# Substitutions in a minibinder against a PaaI family thioesterase

The target was a PaaI family thioesterase from Pseudomonadota.

Target sequence: MTIDEIIALLNQQRPACVETLNGKVVEYLPEKNQLSMQFEPGLNCCHSVNIVQGGYVTAMLDAAMAHVTIAAEKFRTNPSSIDINVSFLRPSRAGKHTAVGSIVKLGKTVGYLRAELFNDNGDLTATATSSVYLTRHTPNHS

Starting binder sequence: GRVSLRLELDDAYAALWLLQNAAQKAAVRGGEPATFTTEDDGDVVESTVRYGNGRAILIVRFDDDDYATLRIELE

Backbone model:
């Protein structure tokens, strides 16, 4: 699979939670173990008029970490979060955001991921780290 | 009807991801609730989506080192 094919497949049938946040994959840099998603959370994800609720901020970060893992494993893994630790640095307001997910390490059964969220002005609004359980499908007959 | 395809493993795993996402979204968006269940015994992954008056069964069989068989049954 080429990089462009992987991006196309990730966007062809997006997970429902990604669609809720108007998200899509826009860049995959395998040499950096990094993938970028664009999101556009609407007012339905907000409190205090237009501040994206912390759970939805976490969802954008988590999606980027999951997608970089799925891309790197060519759809063979479904990462399951053990923990997600988020630092909220600046309010994220309704509108365009870029989430950058990175692989710190993929072990045999556990992966270590990070993510950064930027608003449309390029300001860093949140950061995350996560440990994930890696379930790789292995046929009994291979 | 029934459709059967033989896919290289990379394509089979991508198809599973795509079709499971499509089925989940159908369950969320249906005018009548769609339900989604998956059974996986290592060699066979079977996903059943029920929607409206019918159902679709997606079956992926991993019985070869380089290929898998995708079967779709519509009822």
């Amino acid at each position: 699979m080429t990089i462009d094919e992987i991006i196309a497949l990730l966007n062809q049938q997006r997970p429902a939670c990604v669609e809720t946040l108007n998200g899509k994959v826009v860049e995959y840099l395998p040499e950096k173990n990094q993938l970028s998603m664009q999101f556009e959370p609407g007012l339905n994800c907000c409190h205090s008029v237009n501040i994206v609720q912390g759970g939805y901020v976490t969802a954008m970060l988590d999606a980027a970490m999951a997608h970089v893992t799925i891309a790197a494993e060519k759809f063979r893994t479904n990462p399951s979060s053990i923990d997600i630790n988020v630092s909220f640095l600046r309010p994220s307001r309704a509108g365009k955001h870029t989430a950058v997910g990175s692989i710190v390490k993929l072990g045999k059964t556990v992966g270590y991921l990070r993510a950064e969220l930027f608003n449309d002005n390029g300001d860093l609004t949140a950061t995350a780290t996560s440990s994930v359980y890696l379930t790789r499908h292995t046929p009994n007959h291979s | 009807g029934r459709v059967s395809l033989r896919l290289e493993l990379d394509d089979a795993y991508a198809a599973l991801w795509l079709l499971q996402n499509a089925a989940q979204k159908a369950a969320v968006r249906g005018g009548e609730p769609a339900t989604f269940t998956t059974e996986d015994d290592g060699d066979v992954v079977e996903s059943t989506v029920r929607y409206g008056n019918g159902r679709a069964i997606l079956i992926v069989r991993f019985d070869d080192d380089d290929y898998a068989t995708l079967r779709i049954e519509l009822e």

All structures and binding effects described here were computed, not measured.

## 1. Y13H/W17Q

Computed for Y13H/W17Q: much weaker binding than for the template, meaning the best design so far, here the starting binder. Binder Tyr13 had rested against target Phe75, Arg76 and His137, and binder Trp17 against target Leu10, Pro15 and Phe75. The variant could not be placed reliably, but its smaller, more polar side chains probably suited this largely hydrophobic surface poorly.

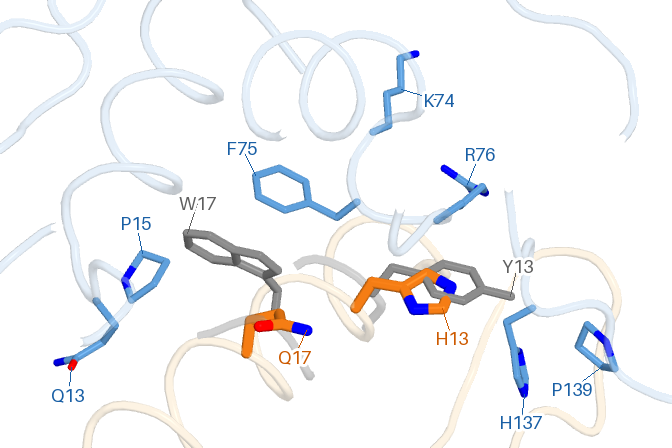
W17Q and Y13H overlaid on the template's pose near target Pro15, Phe75, Arg76 and His137, with old side chains gray, new ones orange and target residues blue. Throughout, dashed lines are the polar contacts of just the one model drawn; only those that persist from model to model count as bonds in the text.

## 2. D10Q/K25L

This trial examined D10Q/K25L, and the prediction was essentially unchanged binding. Binder Gln10 traded a salt bridge with target Arg76 for a hydrogen bond to the target's Lys74 backbone. Binder Leu25 gave up lysine's bonds to target Gln13, Arg14 and Glu19. These polar contacts appeared dispensable, although new ones elsewhere may have compensated. The template was retained.

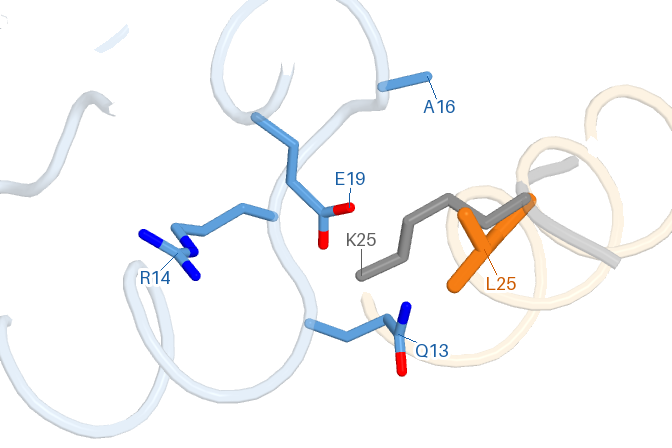
K25L beside target Gln13, Arg14, Ala16 and Glu19.

## 3. L18Y/Q24M/F62W

With L18Y/Q24M/F62W in place, predicted binding was weaker than for the template. Binder Leu18 had lain against target Leu9, Gln12 and Gln13, binder Gln24 had grazed target Ala16, and binder Phe62 had met target His137 and Pro139. The bulkier rings may have crowded the interface, but no dependable pose emerged to show this.

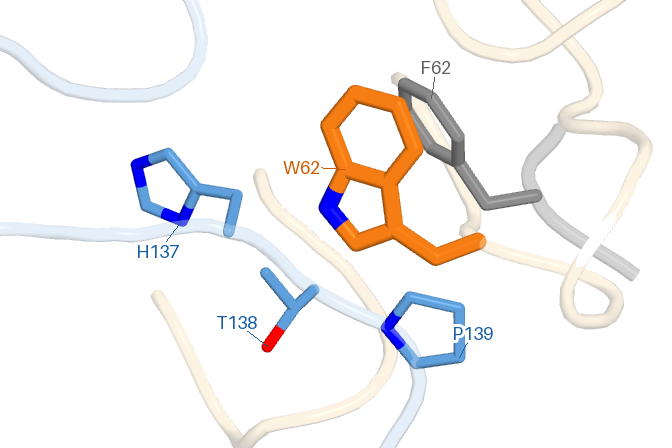
F62W near target His137, Thr138 and Pro139.

## 4. D43I

Computation for D43I gave weaker binding. In a binder loop, Asp43 had hydrogen-bonded to the backbone of target Asn140 and His141. Isoleucine's side chain could form no such bonds and settled against target His137, while binder Asp41 also lost its backbone bond to target Asn140. A polar residue here seemed to help hold the two loops together.

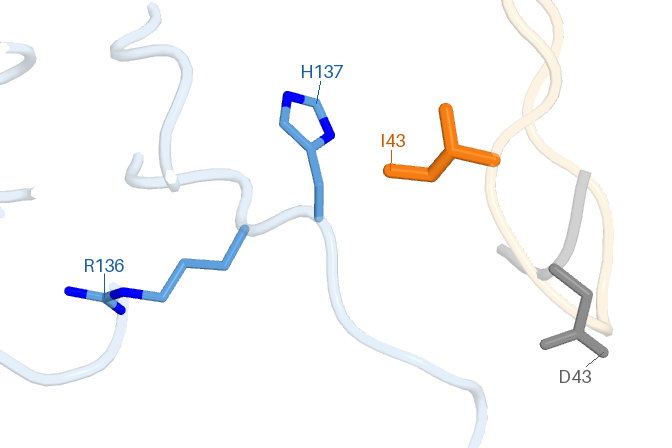
D43I near target Arg136 and His137, with the old binder overlaid on the new pose.

## 5. K25Y/R29E

Next came K25Y/R29E, predicted to reduce binding. Binder Tyr25 still contacted target Gln13, Arg14, Ala16 and Glu19, but neither substituted helix position kept its salt bridge to Glu19. Since removing binder Lys25 had been tolerated in trial 2, the cost may have come from leaving target Glu19 with an acidic neighbor and no positive partner.

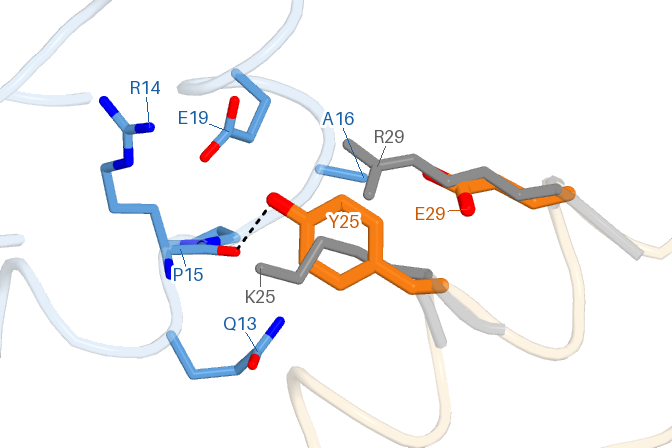
K25Y and R29E with target Gln13, Arg14, Ala16 and Glu19.

## 6. Y13F

With Y13F in place, modelled binding was about the same as for the template, which was retained. Binder Phe13 preserved the contacts with target Phe75, Arg76 and His137 but lost the hydrogen bond to that histidine. This single substitution suggested that the ring mattered more than its hydroxyl.

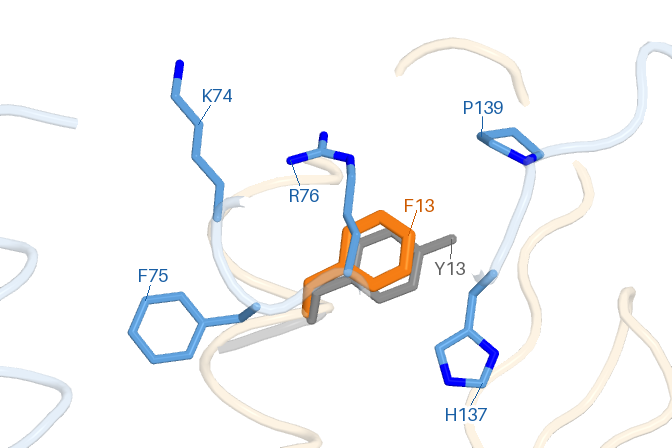
Y13F among target Phe75, Arg76 and His137.

## 7. F62H

Computed for F62H: essentially unaltered binding. The binder's loop residue shifted from target His137 and Pro139 to Thr138 and Pro139, and nearby hydrogen bonds rearranged. A smaller, more polar ring apparently served as well against this proline. The template stayed unchanged.

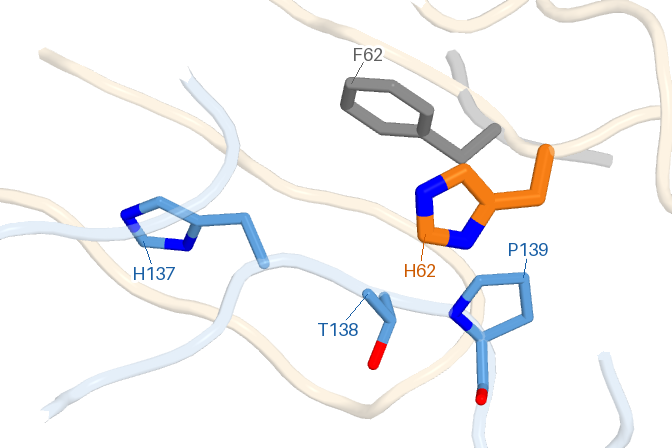
F62H beside target His137, Thr138 and Pro139.

## 8. D40L/F62L

For D40L/F62L, the prediction was greatly reduced binding. Binder Asp40, on a strand, had only brushed target His137, while binder Phe62 had leaned on target His137 and Pro139. The variant yielded no trustworthy pose. Losing the flat ring, losing the aspartate's charge, or both could have been responsible.

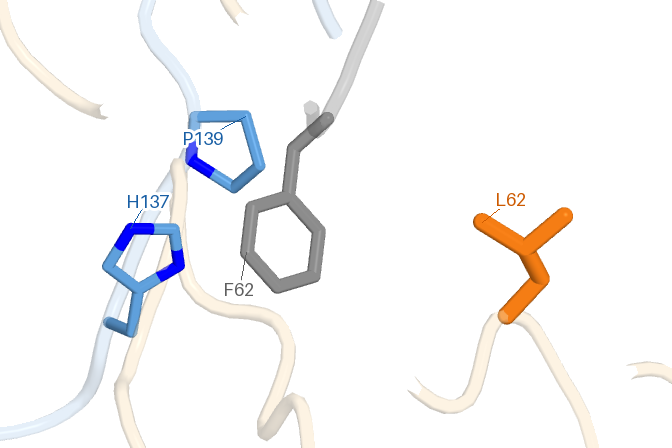
F62L overlaid on the template's pose near target His137 and Pro139.

## 9. D11L/N53R/F62Y

With D11L/N53R/F62Y in place, predicted binding was stronger, and this variant became the template. Binder Asp11 had scarcely reached target Met1, whereas its replacement made a hydrophobic contact with target Leu9. Binder Tyr62 kept target Pro139 as a partner and exchanged His137 for His141. Binder position 53 made no lasting contact before or after. Either new contact could have helped, but neither substitution was tested alone.

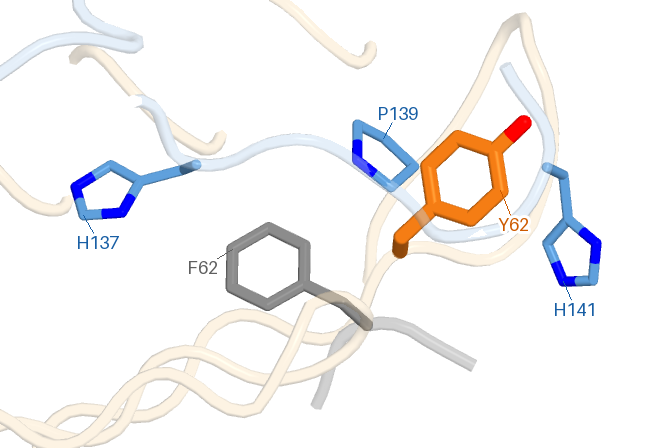
F62Y with target His137, Pro139 and His141.

## 10. L9H/Q24M/Y62P

Computation for L9H/Q24M/Y62P gave weaker binding than for the new template. Binder His9 only skimmed target Arg76, where leucine had packed, and binder Met24 lost a marginal contact with target Ala16. Binder Pro62 gave up tyrosine's hold on target Pro139 and His141. The loss of packing, including that of the ring, plausibly explained the decline.

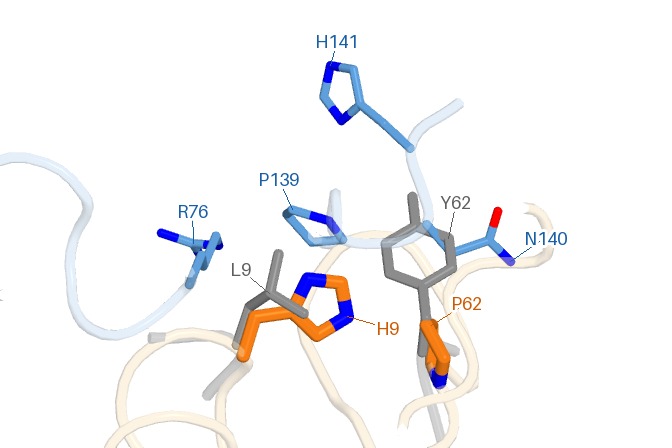
Y62P and L9H with target Arg76, Pro139, Asn140 and His141.

## 11. K25D/G42Q/V45N

This trial examined K25D/G42Q/V45N, predicted to reduce binding sharply. Binder Asp25 lost lysine's bonds to target Gln13, Arg14 and Glu19. Binder Asn45 loosened a contact with target His137, and binder Gln42 found no steady partner. Because leucine had been tolerated at binder position 25, repulsion from target Glu19 seemed likelier than the missing bonds to explain any cost there. Replacing the loop glycine or the strand valine may also have hurt.

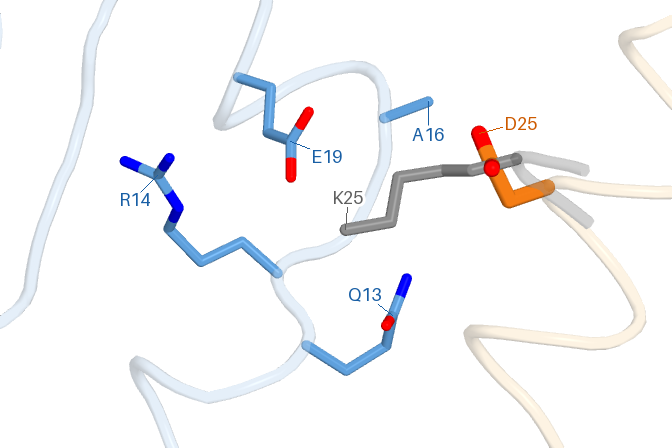
K25D near target Gln13, Arg14, Ala16 and Glu19.

## 12. D10H/N21Q/V45L

With D10H/N21Q/V45L in place, expected binding was far weaker than for the template. Binder Asp10 had formed a salt bridge with target Arg76, binder Asn21 had bonded to the backbone of target Gln13, and binder Val45 had touched target His137. Each replacement was larger and might have spoiled a close fit, but the variant's placement was too uncertain to tell.

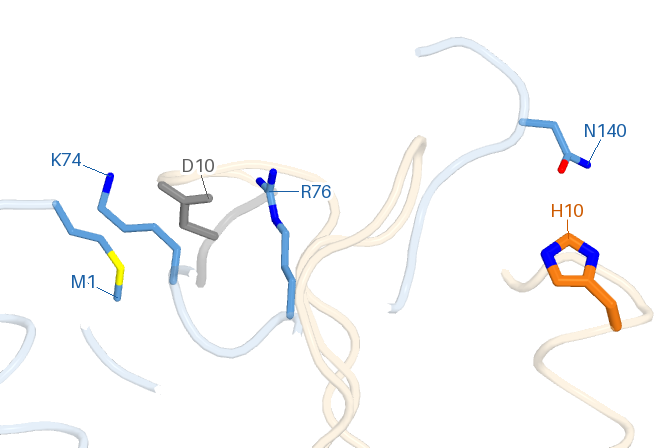
D10H overlaid on the template's pose near target Met1, Lys74 and Arg76.

## 13. V28I/I59T

Computed for V28I/I59T: tighter binding, so both substitutions entered the template. On the binder's helix, Ile28 just reached target Ala16, where valine had made no stable contact. Binder strand position 59 had no steady target partner in either form. Binder Asp41 regained a backbone bond to target Asn140, but these small changes did not clearly explain the gain.

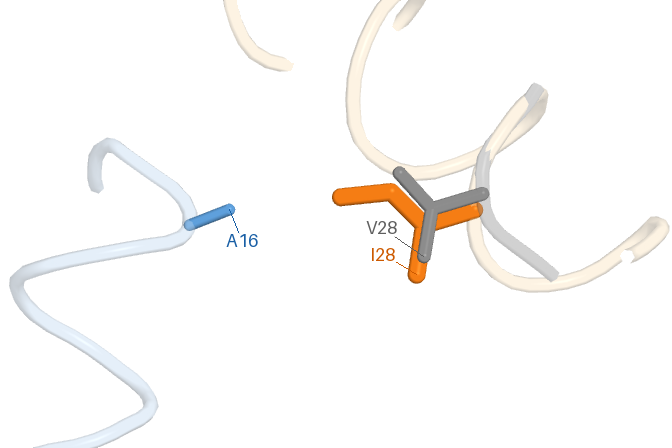
V28I beside target Ala16.

## 14. V3T/G30E/V45I

Next came V3T/G30E/V45I, predicted to do little to binding, and the template was retained. Binder positions 3 and 30 made no persistent target contact before or after. Binder Ile45 met target His137 as valine had, suggesting that either branched hydrophobic residue fitted this template.

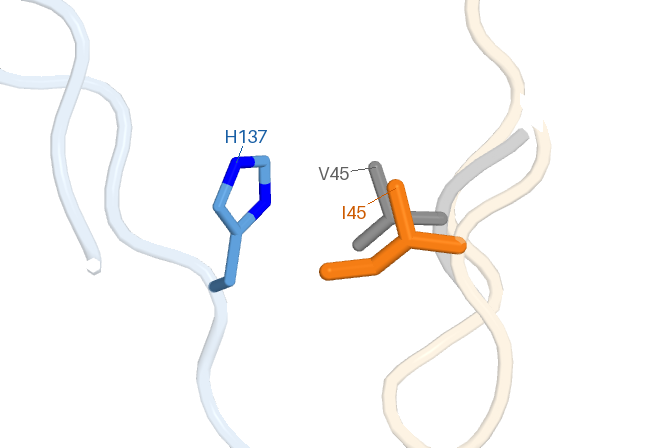
V45I beside target His137.

## 15. A34V

With A34V in place, modelled binding was much weaker than for the template. Binder Ala34, on a strand, had no regular target contact, and valine only grazed target Gln13. Elsewhere, binder Leu18 lost target Leu9, and binder Asp41 lost its bond to target Asn140. The direct contact explained little; the added bulk perhaps disturbed the binder's own packing.

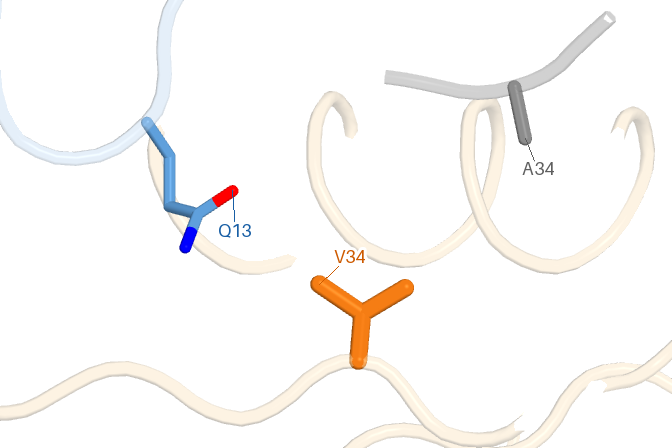
A34V near target Gln13, with the old binder overlaid on the new pose.

## 16. D65P

Computation for D65P gave tighter binding, and the substitution was carried forward. This binder loop residue stayed peripheral, brushing target His141 instead of Ser142. Although some packing was lost elsewhere, binder Asp10 gained a salt bridge with target Lys74, and binder Tyr13 gained contact with target Thr138 and a bond to the target's His137 backbone. Proline restricts backbone motion and may have acted indirectly by shaping the loop.

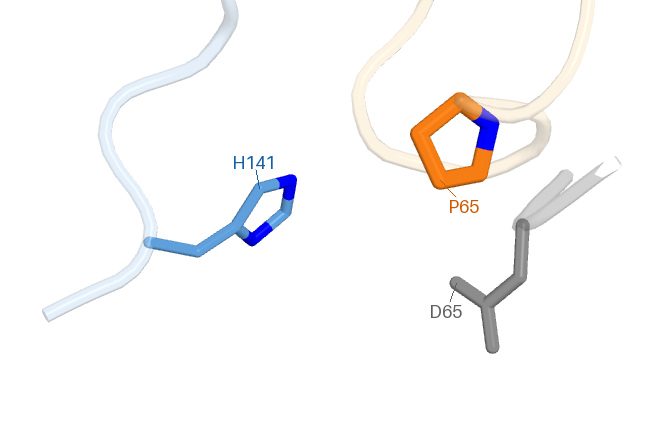
D65P near target His141, with the old binder overlaid on the new pose.

## 17. N21Q/Q24E

For N21Q/Q24E, the prediction was greatly reduced binding. Binder Gln21 still touched target Gln13 but lost the bond to its backbone and the packing against target Arg14 and Pro15. Binder Glu24 lost glutamine's bond to the backbone of target Ala16. This stretch of target backbone seemed to favor amides of particular lengths. N21Q had also appeared in trial 12, but was never isolated.

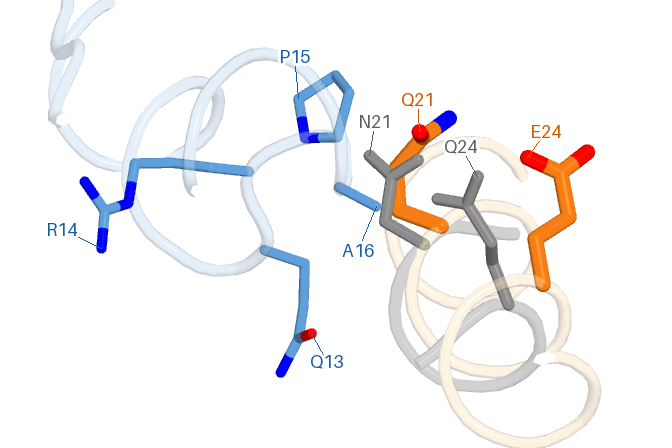
N21Q and Q24E along target Gln13, Arg14, Pro15 and Ala16.

## 18. A15S/V45I/Y62F

With A15S/V45I/Y62F in place, predicted binding was weaker than for the template. Binder Phe62 lacked tyrosine's hydrogen bond to the backbone of target Asn140. Binder Ile45 kept target His137 but lost Thr138 and Pro139, while binder position 15 still had no steady target contact. A looser fit against the target's terminal loop was a plausible cause, although V45I had been tolerated in an earlier template.

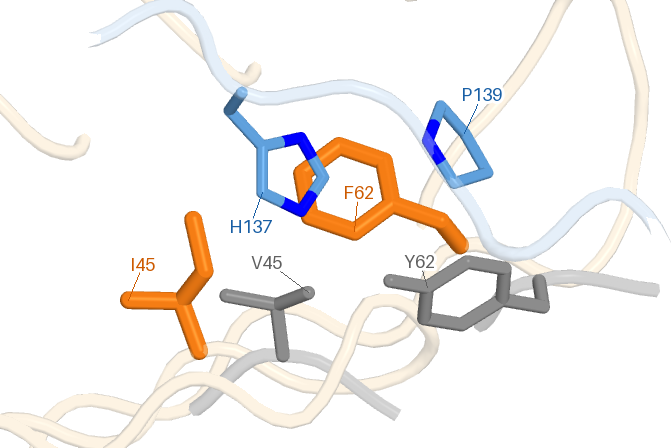
Y62F and V45I near target His137 and Pro139, with the old binder overlaid on the new pose.

## The final design and what the predictions favored

The best design came from trial 16. It carried D11L/V28I/N53R/I59T/F62Y/D65P and was predicted to bind far better than the starting binder, with a confidently modelled interface.

Final binder sequence: GRVSLRLELDLAYAALWLLQNAAQKAAIRGGEPATFTTEDDGDVVESTVRYGRGRAILTVRYDDPDYATLRIELE

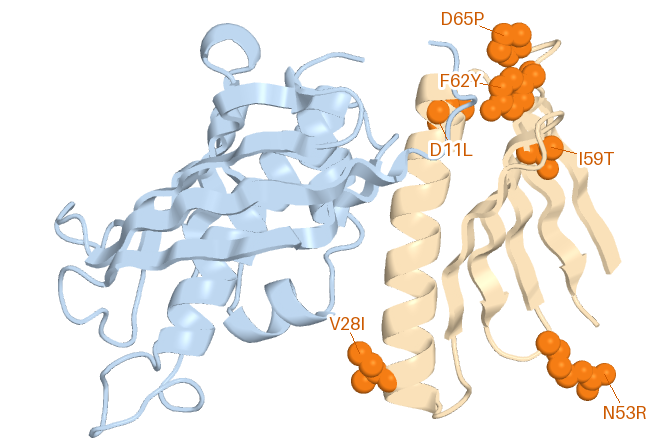
The final complex, with the target pale blue, the binder pale orange and side chains that differ from the start as orange spheres.

The predictions favored a binder helix with large aromatic residues at positions 13 and 17. Tyrosine or phenylalanine suited target Phe75, Arg76 and His137, while tryptophan covered target Leu10, Pro15, His67, Ile70 and Phe75. Further along, the amides of binder Asn21 and Gln24 bonded to the target backbone at Gln13 and Ala16. Binder Asp10 and Lys25 supplied complementary charges but appeared replaceable.

Against the target loop from His137 to His141, the favored binder had a compact hydrophobic residue at 45, aspartate at 43 and a ring at 62, tyrosine in the best design. Proline at binder position 65 was the only substitution predicted to help on its own.

The predictions argued against valine at binder position 34 and isoleucine at 43. With less certainty, because the substitutions came in groups, they also disfavored acidic residues facing target Glu19, smaller polar residues at binder positions 13 and 17, a longer amide at 21, and leucine, proline or tryptophan at 62.